# Nanobody mutations at the surface of a BACK domain-containing protein

The target is a BACK domain-containing protein from Protopolystoma xenopodis: MEQDEDFLTLSADQLQQLVSSDKLCVSEEQVLDAVLRWLRHDPVGRQAEAPRLCSRVRFALLPRDCLLHLSRSEEFLTEQPWCKDFLIEALTYHLLPWEERRRIGSDRVKPRAPVGRPKLKK

The starting binder is a nanobody of 122 residues: QVQLVESGGGLVQAGGSLRLSCAASGRTFSINSAGWFRQAPGKERDIVAAILGPGGSTYYADSVKGRFTISRDNAKNTVYLQMNSLKPEDTAVYYCNAVLENLRTGGVYDSWGQGTQVTVSS

Predicted starting complex, target first:
């Protein structure tokens, strides 16, 4: 997905549908990277799409170190109120045992793999 | 750099009470979510209680439900753990972990305190 320049030509609607799928067999870090690369391919024309596309990244499934790195290194995102909210939510969920996080029932914490239990990444 | 400072630990007889405090250093940092964790010698660090987000939803480990209460004073930027009906098995070093927002920059962080000893004598 993120290795092919063809995905960079998708519309925002097409990308949103792709990255919303529970059936993607990729890590959540790869989903985040794909969204960020898509946005950066045309930052002036695509910036307005960032909130809705980033809302489909399941931030709570990202490792804690990834979340903290994003907070420090992606200034154009972290200056936005919506990005701060996603980071805070994800780090808050990391306070809880995994079983309690799953009981919340949000798409934002739902694992993508349709079979088996995914490993919780750091 | 933000630091969390725990206080309120000490030696107490079984059946007694203690109140732990966790305060964030720096006036630009706000505690969004926080948890209390404890580690007895030779054991892993376990969650005790958490208070989540501005809404203040709480979580308690089964071993402390009904005895411990987590709370927050936003004016003092401080999180508390009221510990009642203490038992010798509550003896541990207690640590605070919090999700913090820098209100000036919008940056999102987490941080651990250095710990405070609680010893419950039989």

The site is mostly helical. Target Leu68, Leu87, Ile88, Leu91, Leu95, Leu96 and Pro97 offer nonpolar surface, alongside polar Ser71 and Thr92 and charged residues including Arg64, Arg72, Lys84, Glu100 and Arg103.

All structures and binding effects here are computed predictions, not experimental measurements. Numbering is sequential along each chain and follows no antibody scheme. Mutations are always in the binder, and each mutant is built from and compared with the best design so far.

## S33V, G53P, Y59F and V108F

Q: Do S33V, G53P, Y59F and V108F disrupt association with the target?

A: No, they are predicted to promote it. In CDR3, Phe108 keeps valine's contact with target Ile88 and backbone hydrogen bond to Ser71. It leaves target Lys84, reaches Leu87 and Leu91, and adds a backbone bond to Arg72. Pro53 newly meets target Ile88, Val33 touches target Thr92 without serine's hydrogen bond, and Phe59 keeps tyrosine's partners. Binder Asn97 and Glu101 lose some packing.

Greater nonpolar burial probably outweighs the losses, though no single mutation can be credited. All four are carried forward.

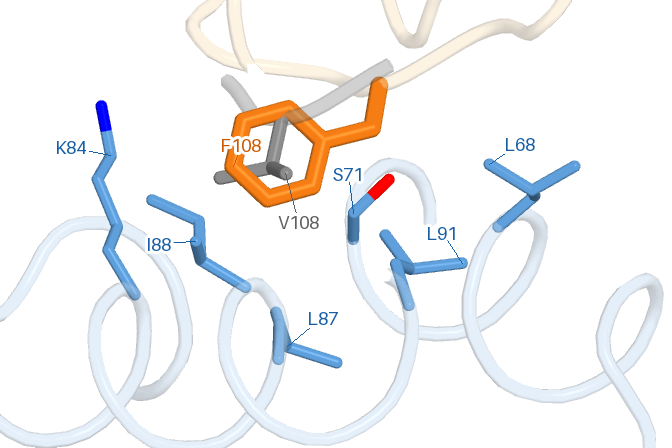
V108F near target Leu87, Ile88 and Leu91, with the old side chain gray, the new one orange and target residues blue. Throughout, dashed lines are the polar contacts of just the one model drawn; the text counts only contacts that most of the models share.

## A50V, L52Y, G106P and G107L

Q: Do A50V, L52Y, G106P and G107L favour or disfavour binding?

A: They strongly disfavour predicted binding and are dropped. Beforehand, Leu52 rests on target Thr92, Ala50 grazes target Leu95, and the CDR3 glycines skim target Ser71, Arg72 and Lys84. The mutant cannot be placed reliably. Every replacement is larger, so crowding or a distorted loop is plausible.

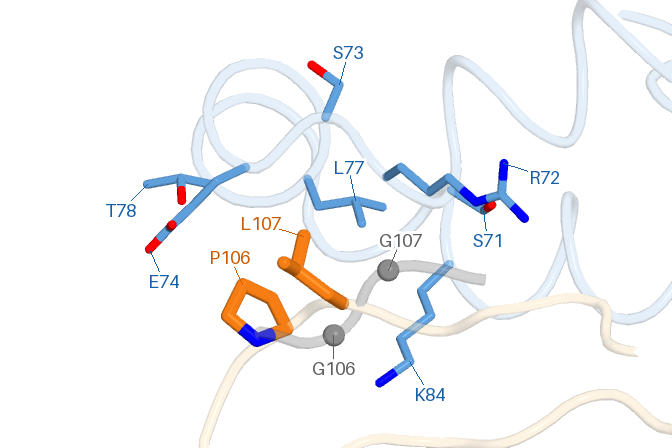
G106P and G107L beside target Ser71, Arg72 and Lys84.

## L52S and G106I

Q: Does binding get worse or better with L52S and G106I?

A: Worse, by prediction, so neither is kept. Ser52 still touches target Thr92, while Ile106 reaches target Glu75 and Glu79, which glycine does not. Setting a hydrocarbon against acidic residues may bring little reward, and shrinking Leu52 may sacrifice nonpolar burial.

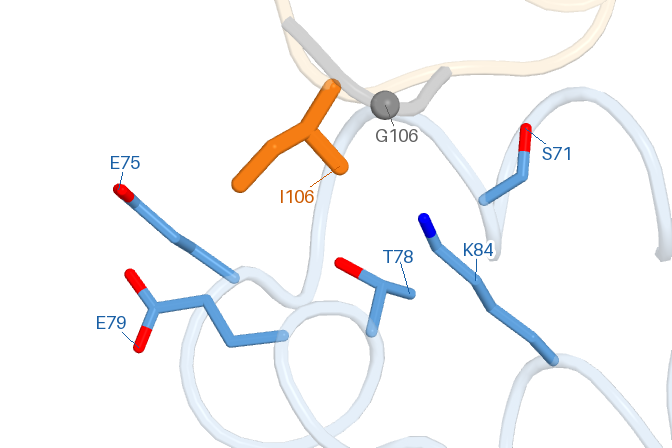
G106I with target Glu75, Glu79 and Lys84.

## A34R, G35T, G107F and D110N

Q: Is association disrupted by A34R, G35T, G107F and D110N?

A: Yes, severely in the prediction, and the set is discarded. Asp110 normally touches target Leu68 and forms a salt bridge with Arg64, a pairing that neutral asparagine cannot make. The other mutations enlarge small residues that only brush the target. No dependable complex emerges, so lost charge and crowding both remain possible causes.

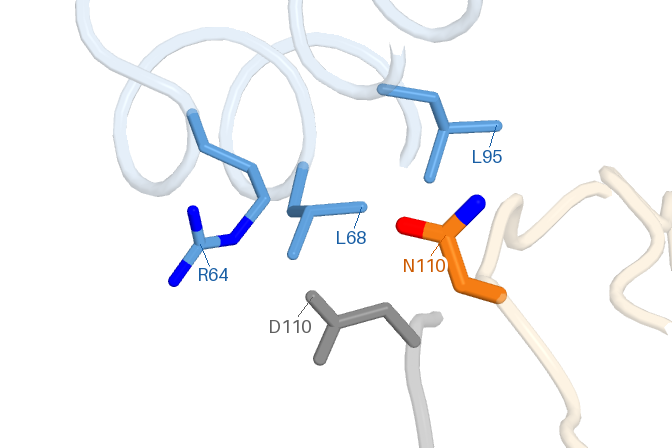
D110N near target Arg64, Leu68 and Leu95.

## A34G and F108M

Q: Would you say A34G and F108M favour or disfavour binding?

A: They disfavour it in the model and are not retained. Met108 preserves the backbone hydrogen bonds and the contacts with target Ser71, Leu87 and Ile88, but misses Leu91. Gly34, like alanine, only grazes target Leu95. The flexible methionine may cover this patch less fully than a ring, although glycine could also loosen CDR1.

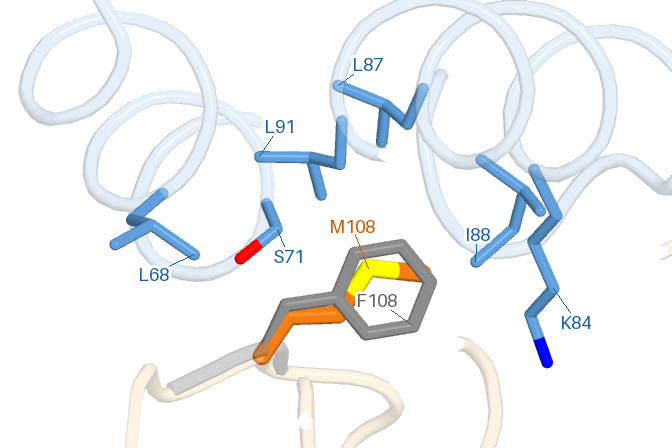
F108M among target Leu87, Ile88 and Leu91.

## G35S, G106A, G107I and F108Y

Q: Can you tell me whether binding gets worse or better with G35S, G106A, G107I and F108Y?

A: Much worse, the prediction says, and the best design so far stands. The glycines, previously in light contact, acquire side chains, and the ring lying against target Leu87, Ile88 and Leu91 acquires a hydroxyl. Burying that polar group or restricting the backbone could be costly, but the bound arrangement is too uncertain to tell.

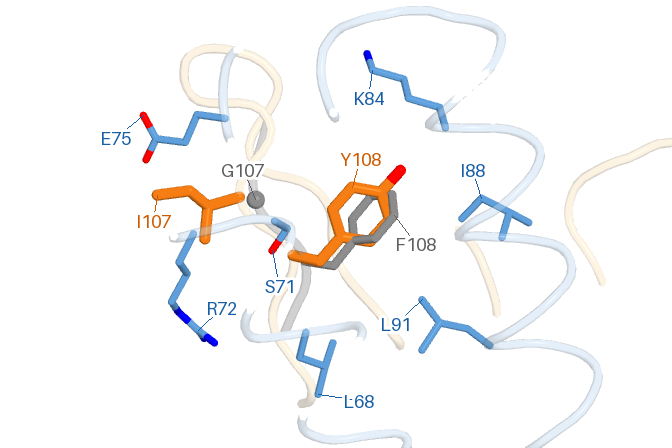
F108Y and G107I near target Ser71, Arg72, Ile88 and Leu91.

## V33E and F108L

Q: Do V33E and F108L disrupt the binder's association?

A: Yes, a large disruption is predicted, and both are rejected. Glu33 puts a charge where valine meets target Thr92, while Leu108 removes the ring spanning target Leu87, Ile88 and Leu91. There is no trustworthy pose to inspect, but an unpaired charge and reduced coverage are reasonable suspects.

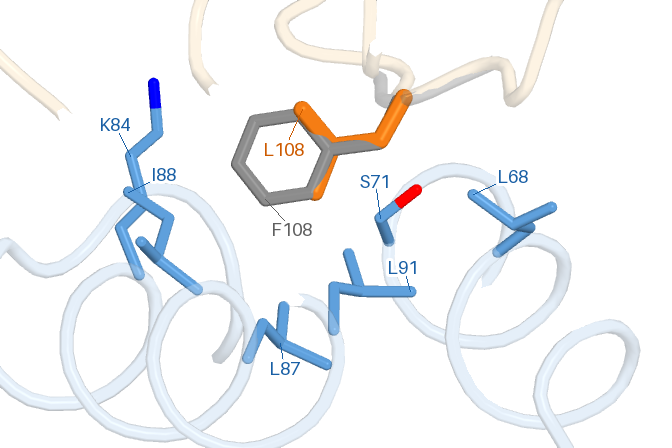
F108L, with the mutant laid onto the earlier design's pose, beside target Leu87, Ile88 and Leu91.

## N32L and G107T

Q: Is binding favoured or disfavoured by N32L and G107T?

A: It is predicted to be disfavoured, so neither stays. Leu32 touches target Ile88 as asparagine does, and Thr107 lies against target Ser71 and Arg72, which glycine only skims. These contacts do not explain the decline.

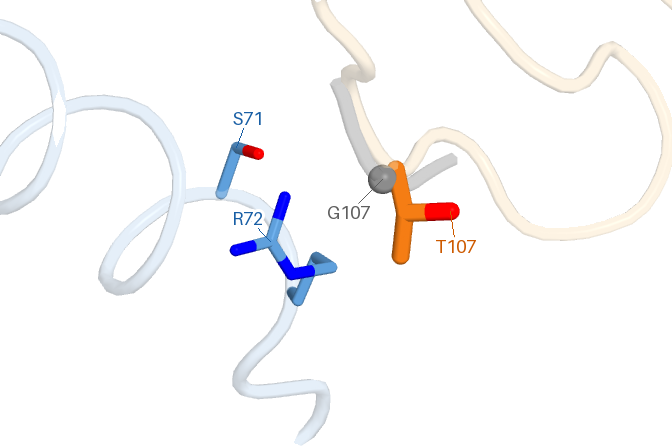
G107T next to target Ser71 and Arg72.

## F59K and Y109Q

Q: Is binding worse or better with F59K and Y109Q?

A: Far worse, as computed, and the pair is dropped. In the best design so far, Phe59 covers target Leu96, Pro97 and Glu100, and Tyr109 leans on target Arg72. The mutant has no convincing placement. Lysine might seem a natural partner for target Glu100, but flexible polar chains may be poor substitutes for these broad rings.

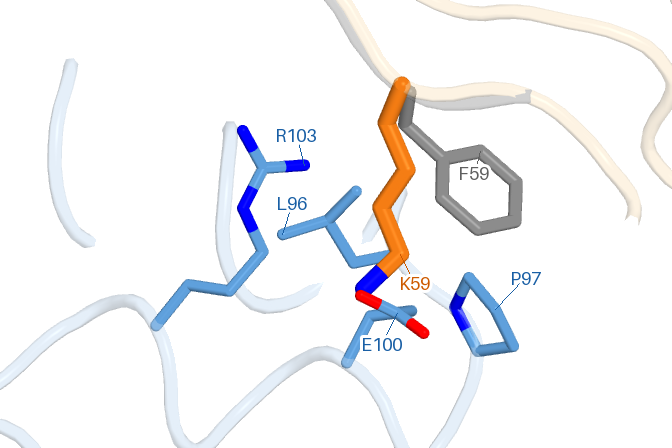
F59K, with the mutant laid onto the earlier design's pose, near target Leu96, Pro97 and Glu100.

## N97V and Y109K

Q: Do N97V and Y109K disrupt association with the target?

A: Yes, predicted association suffers greatly, and neither is kept. Asn97 only brushes target Arg64 and Leu95 beforehand, whereas Tyr109 rests against target Arg72. Lysine there would bring two positive charges together. Repulsion is only an inference, since the mutant's pose is unresolved and Val97 may contribute.

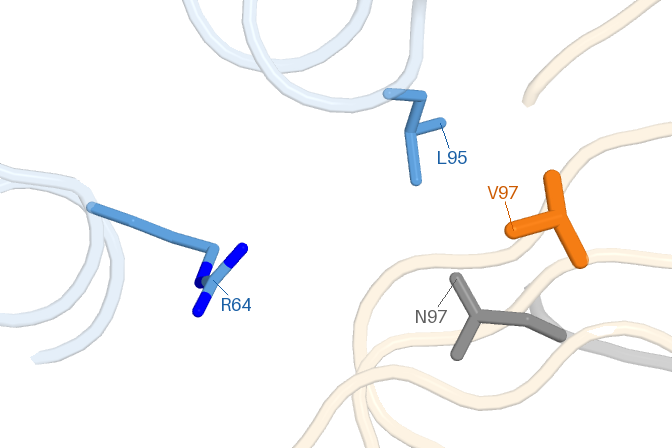
N97V with target Arg64 and Leu95.

## F59Y, G106D, G107E and F108Y

Q: Do F59Y, G106D, G107E and F108Y favour or disfavour binding?

A: They heavily disfavour it in the model and are discarded. The acids replace glycines near target Arg72 and Lys84, yet no reliable complex results despite the complementary charges. The loop may need its glycines, or the Tyr108 hydroxyl may suit the nonpolar patch poorly. Tyr59 merely restores the starting residue.

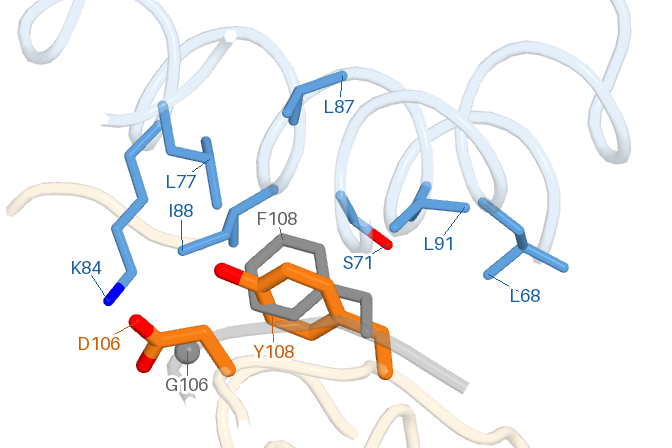
F108Y and G106D near target Ser71, Lys84, Ile88 and Leu91.

## V99H and F108Y

Q: Does the mutant with V99H and F108Y bind worse or better?

A: Much worse, according to the prediction, so it is set aside. Val99 and Phe108 both touch target Leu91, and both replacements bring polar atoms toward it. The new contacts cannot be established, but shedding water from those atoms without supplying hydrogen-bond partners would plausibly be costly.

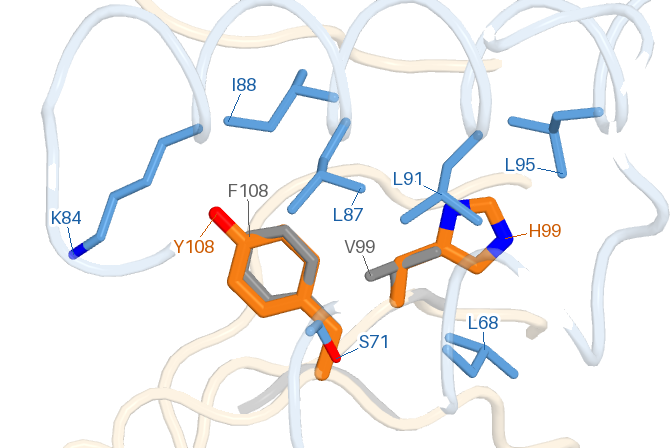
F108Y and V99H around target Leu87, Ile88, Leu91 and Leu95.

## A34D, S57P, F59R and Y109G

Q: Is association disrupted by A34D, S57P, F59R and Y109G?

A: Yes, the computed disruption is large, and none is adopted. The rings against target Leu96, Pro97 and Arg72 disappear, an acid replaces the alanine near target Leu95, and proline constrains a CDR2 position with no lasting contact. Any of these could explain why no credible bound structure is found.

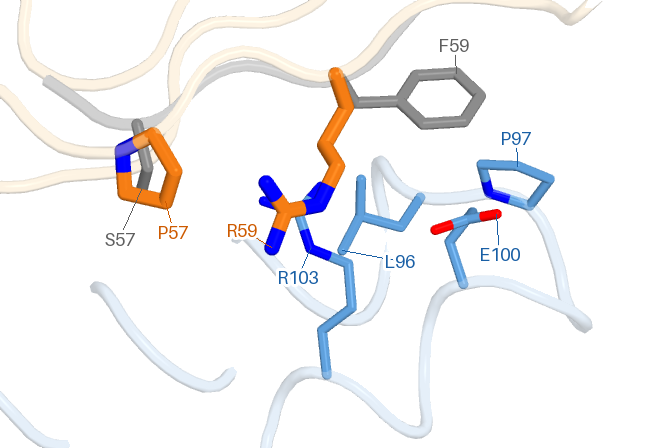
F59R and S57P, with the mutant laid onto the earlier design's pose, near target Leu96, Pro97, Glu100 and Arg103.

## L52V, P53S, F59Y and Y109F

Q: Would you say L52V, P53S, F59Y and Y109F favour or disfavour binding?

A: They do neither appreciably in the prediction, and the best design so far is unchanged. Val52 keeps the contact with target Thr92, and Phe109 that with target Arg72, suggesting the Tyr109 hydroxyl is dispensable. Ser53 loses target Ile88, and Tyr59 loses target Pro97 while holding Leu96 and Glu100. Those losses may be minor or offset by the other changes.

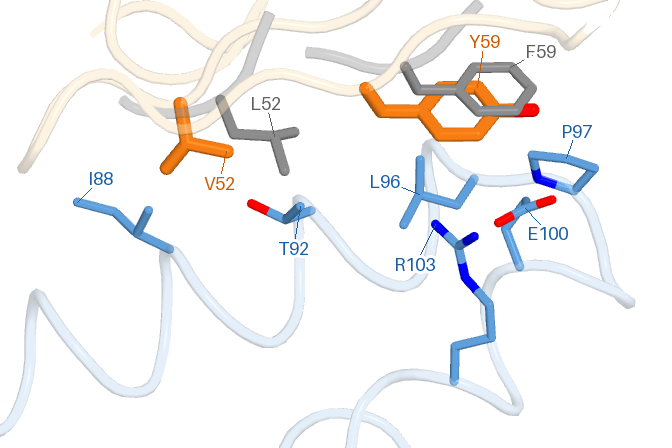
F59Y and L52V beside target Thr92, Leu96, Pro97 and Glu100.

## G35P and F108W

Q: Does binding get worse or better with G35P and F108W?

A: Worse, as modelled, and both are dropped. The binder adopts a different pose. Pro35 meets target Leu95 more fully than glycine does, but Trp108 touches only target Leu68, giving up Leu87, Ile88, Leu91 and the backbone bonds to Ser71 and Arg72. Tryptophan may be too large for phenylalanine's place, or proline may help reorient the binder.

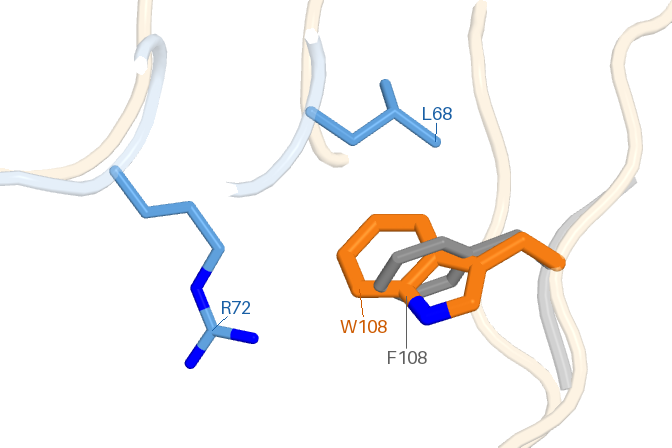
F108W, with the old binder laid onto the new pose, near target Leu68 and Arg72.

## F59I and N97L

Q: Do F59I and N97L disrupt association?

A: No, predicted association is essentially unaffected, and they are not carried forward. Ile59 retains target Leu96 and Glu100 and exchanges Pro97 for Arg103. Leu97 makes firmer contact with target Leu95, while binder Asp110 slips off target Leu68. Gains and losses appear to balance, so a ring at position 59 may not be essential.

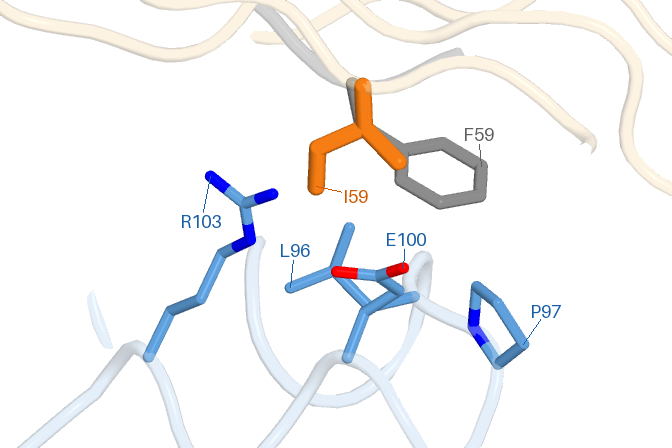
F59I with target Leu96, Pro97, Glu100 and Arg103.

## N32P and N102S

Q: Is binding favoured or disfavoured by N32P and N102S?

A: It is predicted to be favoured, and this mutant becomes the best design so far. Pro32 keeps asparagine's contact with target Ile88, and position 102 has no consistent partner before or after. Elsewhere, Val33 gains target Ile88 and Leu91, and Leu52 moves from target Thr92 to Leu96. Proline may shape CDR1 so that its neighbour fits more closely, though an indirect effect of Ser102 cannot be excluded.

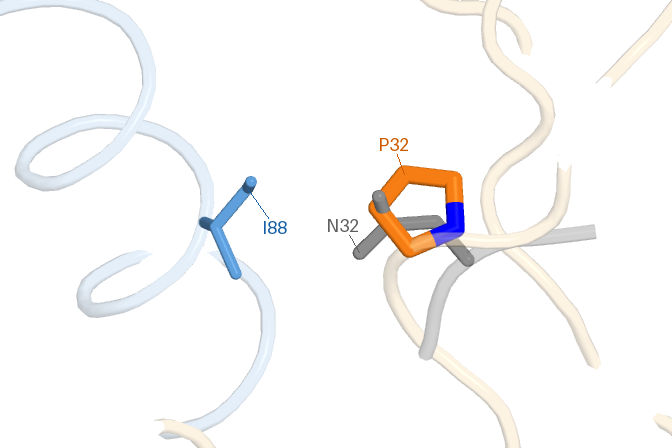
N32P beside target Ile88.

## N97Y and V99W

Q: Can you tell me whether binding gets worse or better with N97Y and V99W?

A: Worse, by prediction, so neither is kept. Tyr97 maintains contact with target Leu95 and adds a hydrogen bond to Arg64, while Trp99 retains target Leu91 and also reaches Arg64. However, the pose shifts. Pro32 trades target Ile88 for Leu68, Val33 trades target Ile88 and Leu91 for Leu95, and Leu52 gains target Leu91. The larger rings probably win their contacts at the expense of CDR1's fit.

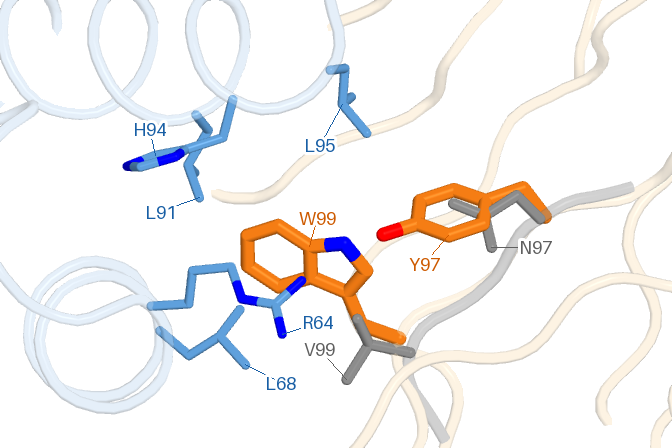
V99W and N97Y, with the old binder laid onto the new pose, near target Arg64, Leu91 and Leu95.

## The final design and what this target wants

The best design overall carries N32P, S33V, G53P, Y59F, N102S and V108F: QVQLVESGGGLVQAGGSLRLSCAASGRTFSIPVAGWFRQAPGKERDIVAAILPPGGSTFYADSVKGRFTISRDNAKNTVYLQMNSLKPEDTAVYYCNAVLESLRTGGFYDSWGQGTQVTVSS

Its predicted binding is far better than the starting design's, and its modelled interface is moderately confident.

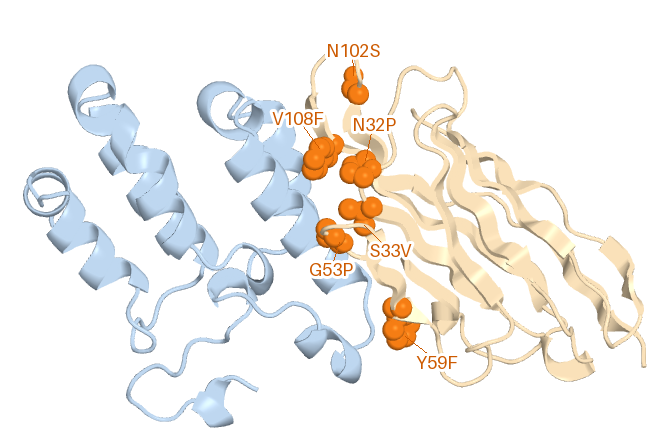
The whole final complex, with the target pale blue, the binder pale orange and side chains that differ from the start as orange spheres.

The predictions favour close nonpolar coverage of the target from Leu87 to Pro97. Binder Phe108 spans target Leu87, Ile88 and Leu91 while its backbone bonds to Ser71 and Arg72. Compact Pro32, Val33, Pro53 and Val99 gather around target Ile88, Leu91 and Thr92. Binder Phe37, Ile47, Leu52, Phe59 and Asn97 cover target Leu95 through Pro97. Position 59 appears to accept other large uncharged side chains, such as tyrosine or isoleucine.

Around this core, the favoured design keeps salt bridges from Asp110 to target Arg64 and from Glu101 to target Lys84, plus an aromatic ring at 109 against target Arg72.

The predictions argue for leaving binder Ala34, Gly35, Gly106, Gly107 and Phe108 in place, since every mutant replacing one fares worse. They also discourage an acid at 33, positive charge at 59 or 109, and bulky rings at 97 and 99. These cautions all come from combined mutations, so individual blame is uncertain, but together they favour a snug, mostly nonpolar fit over added bulk or charge.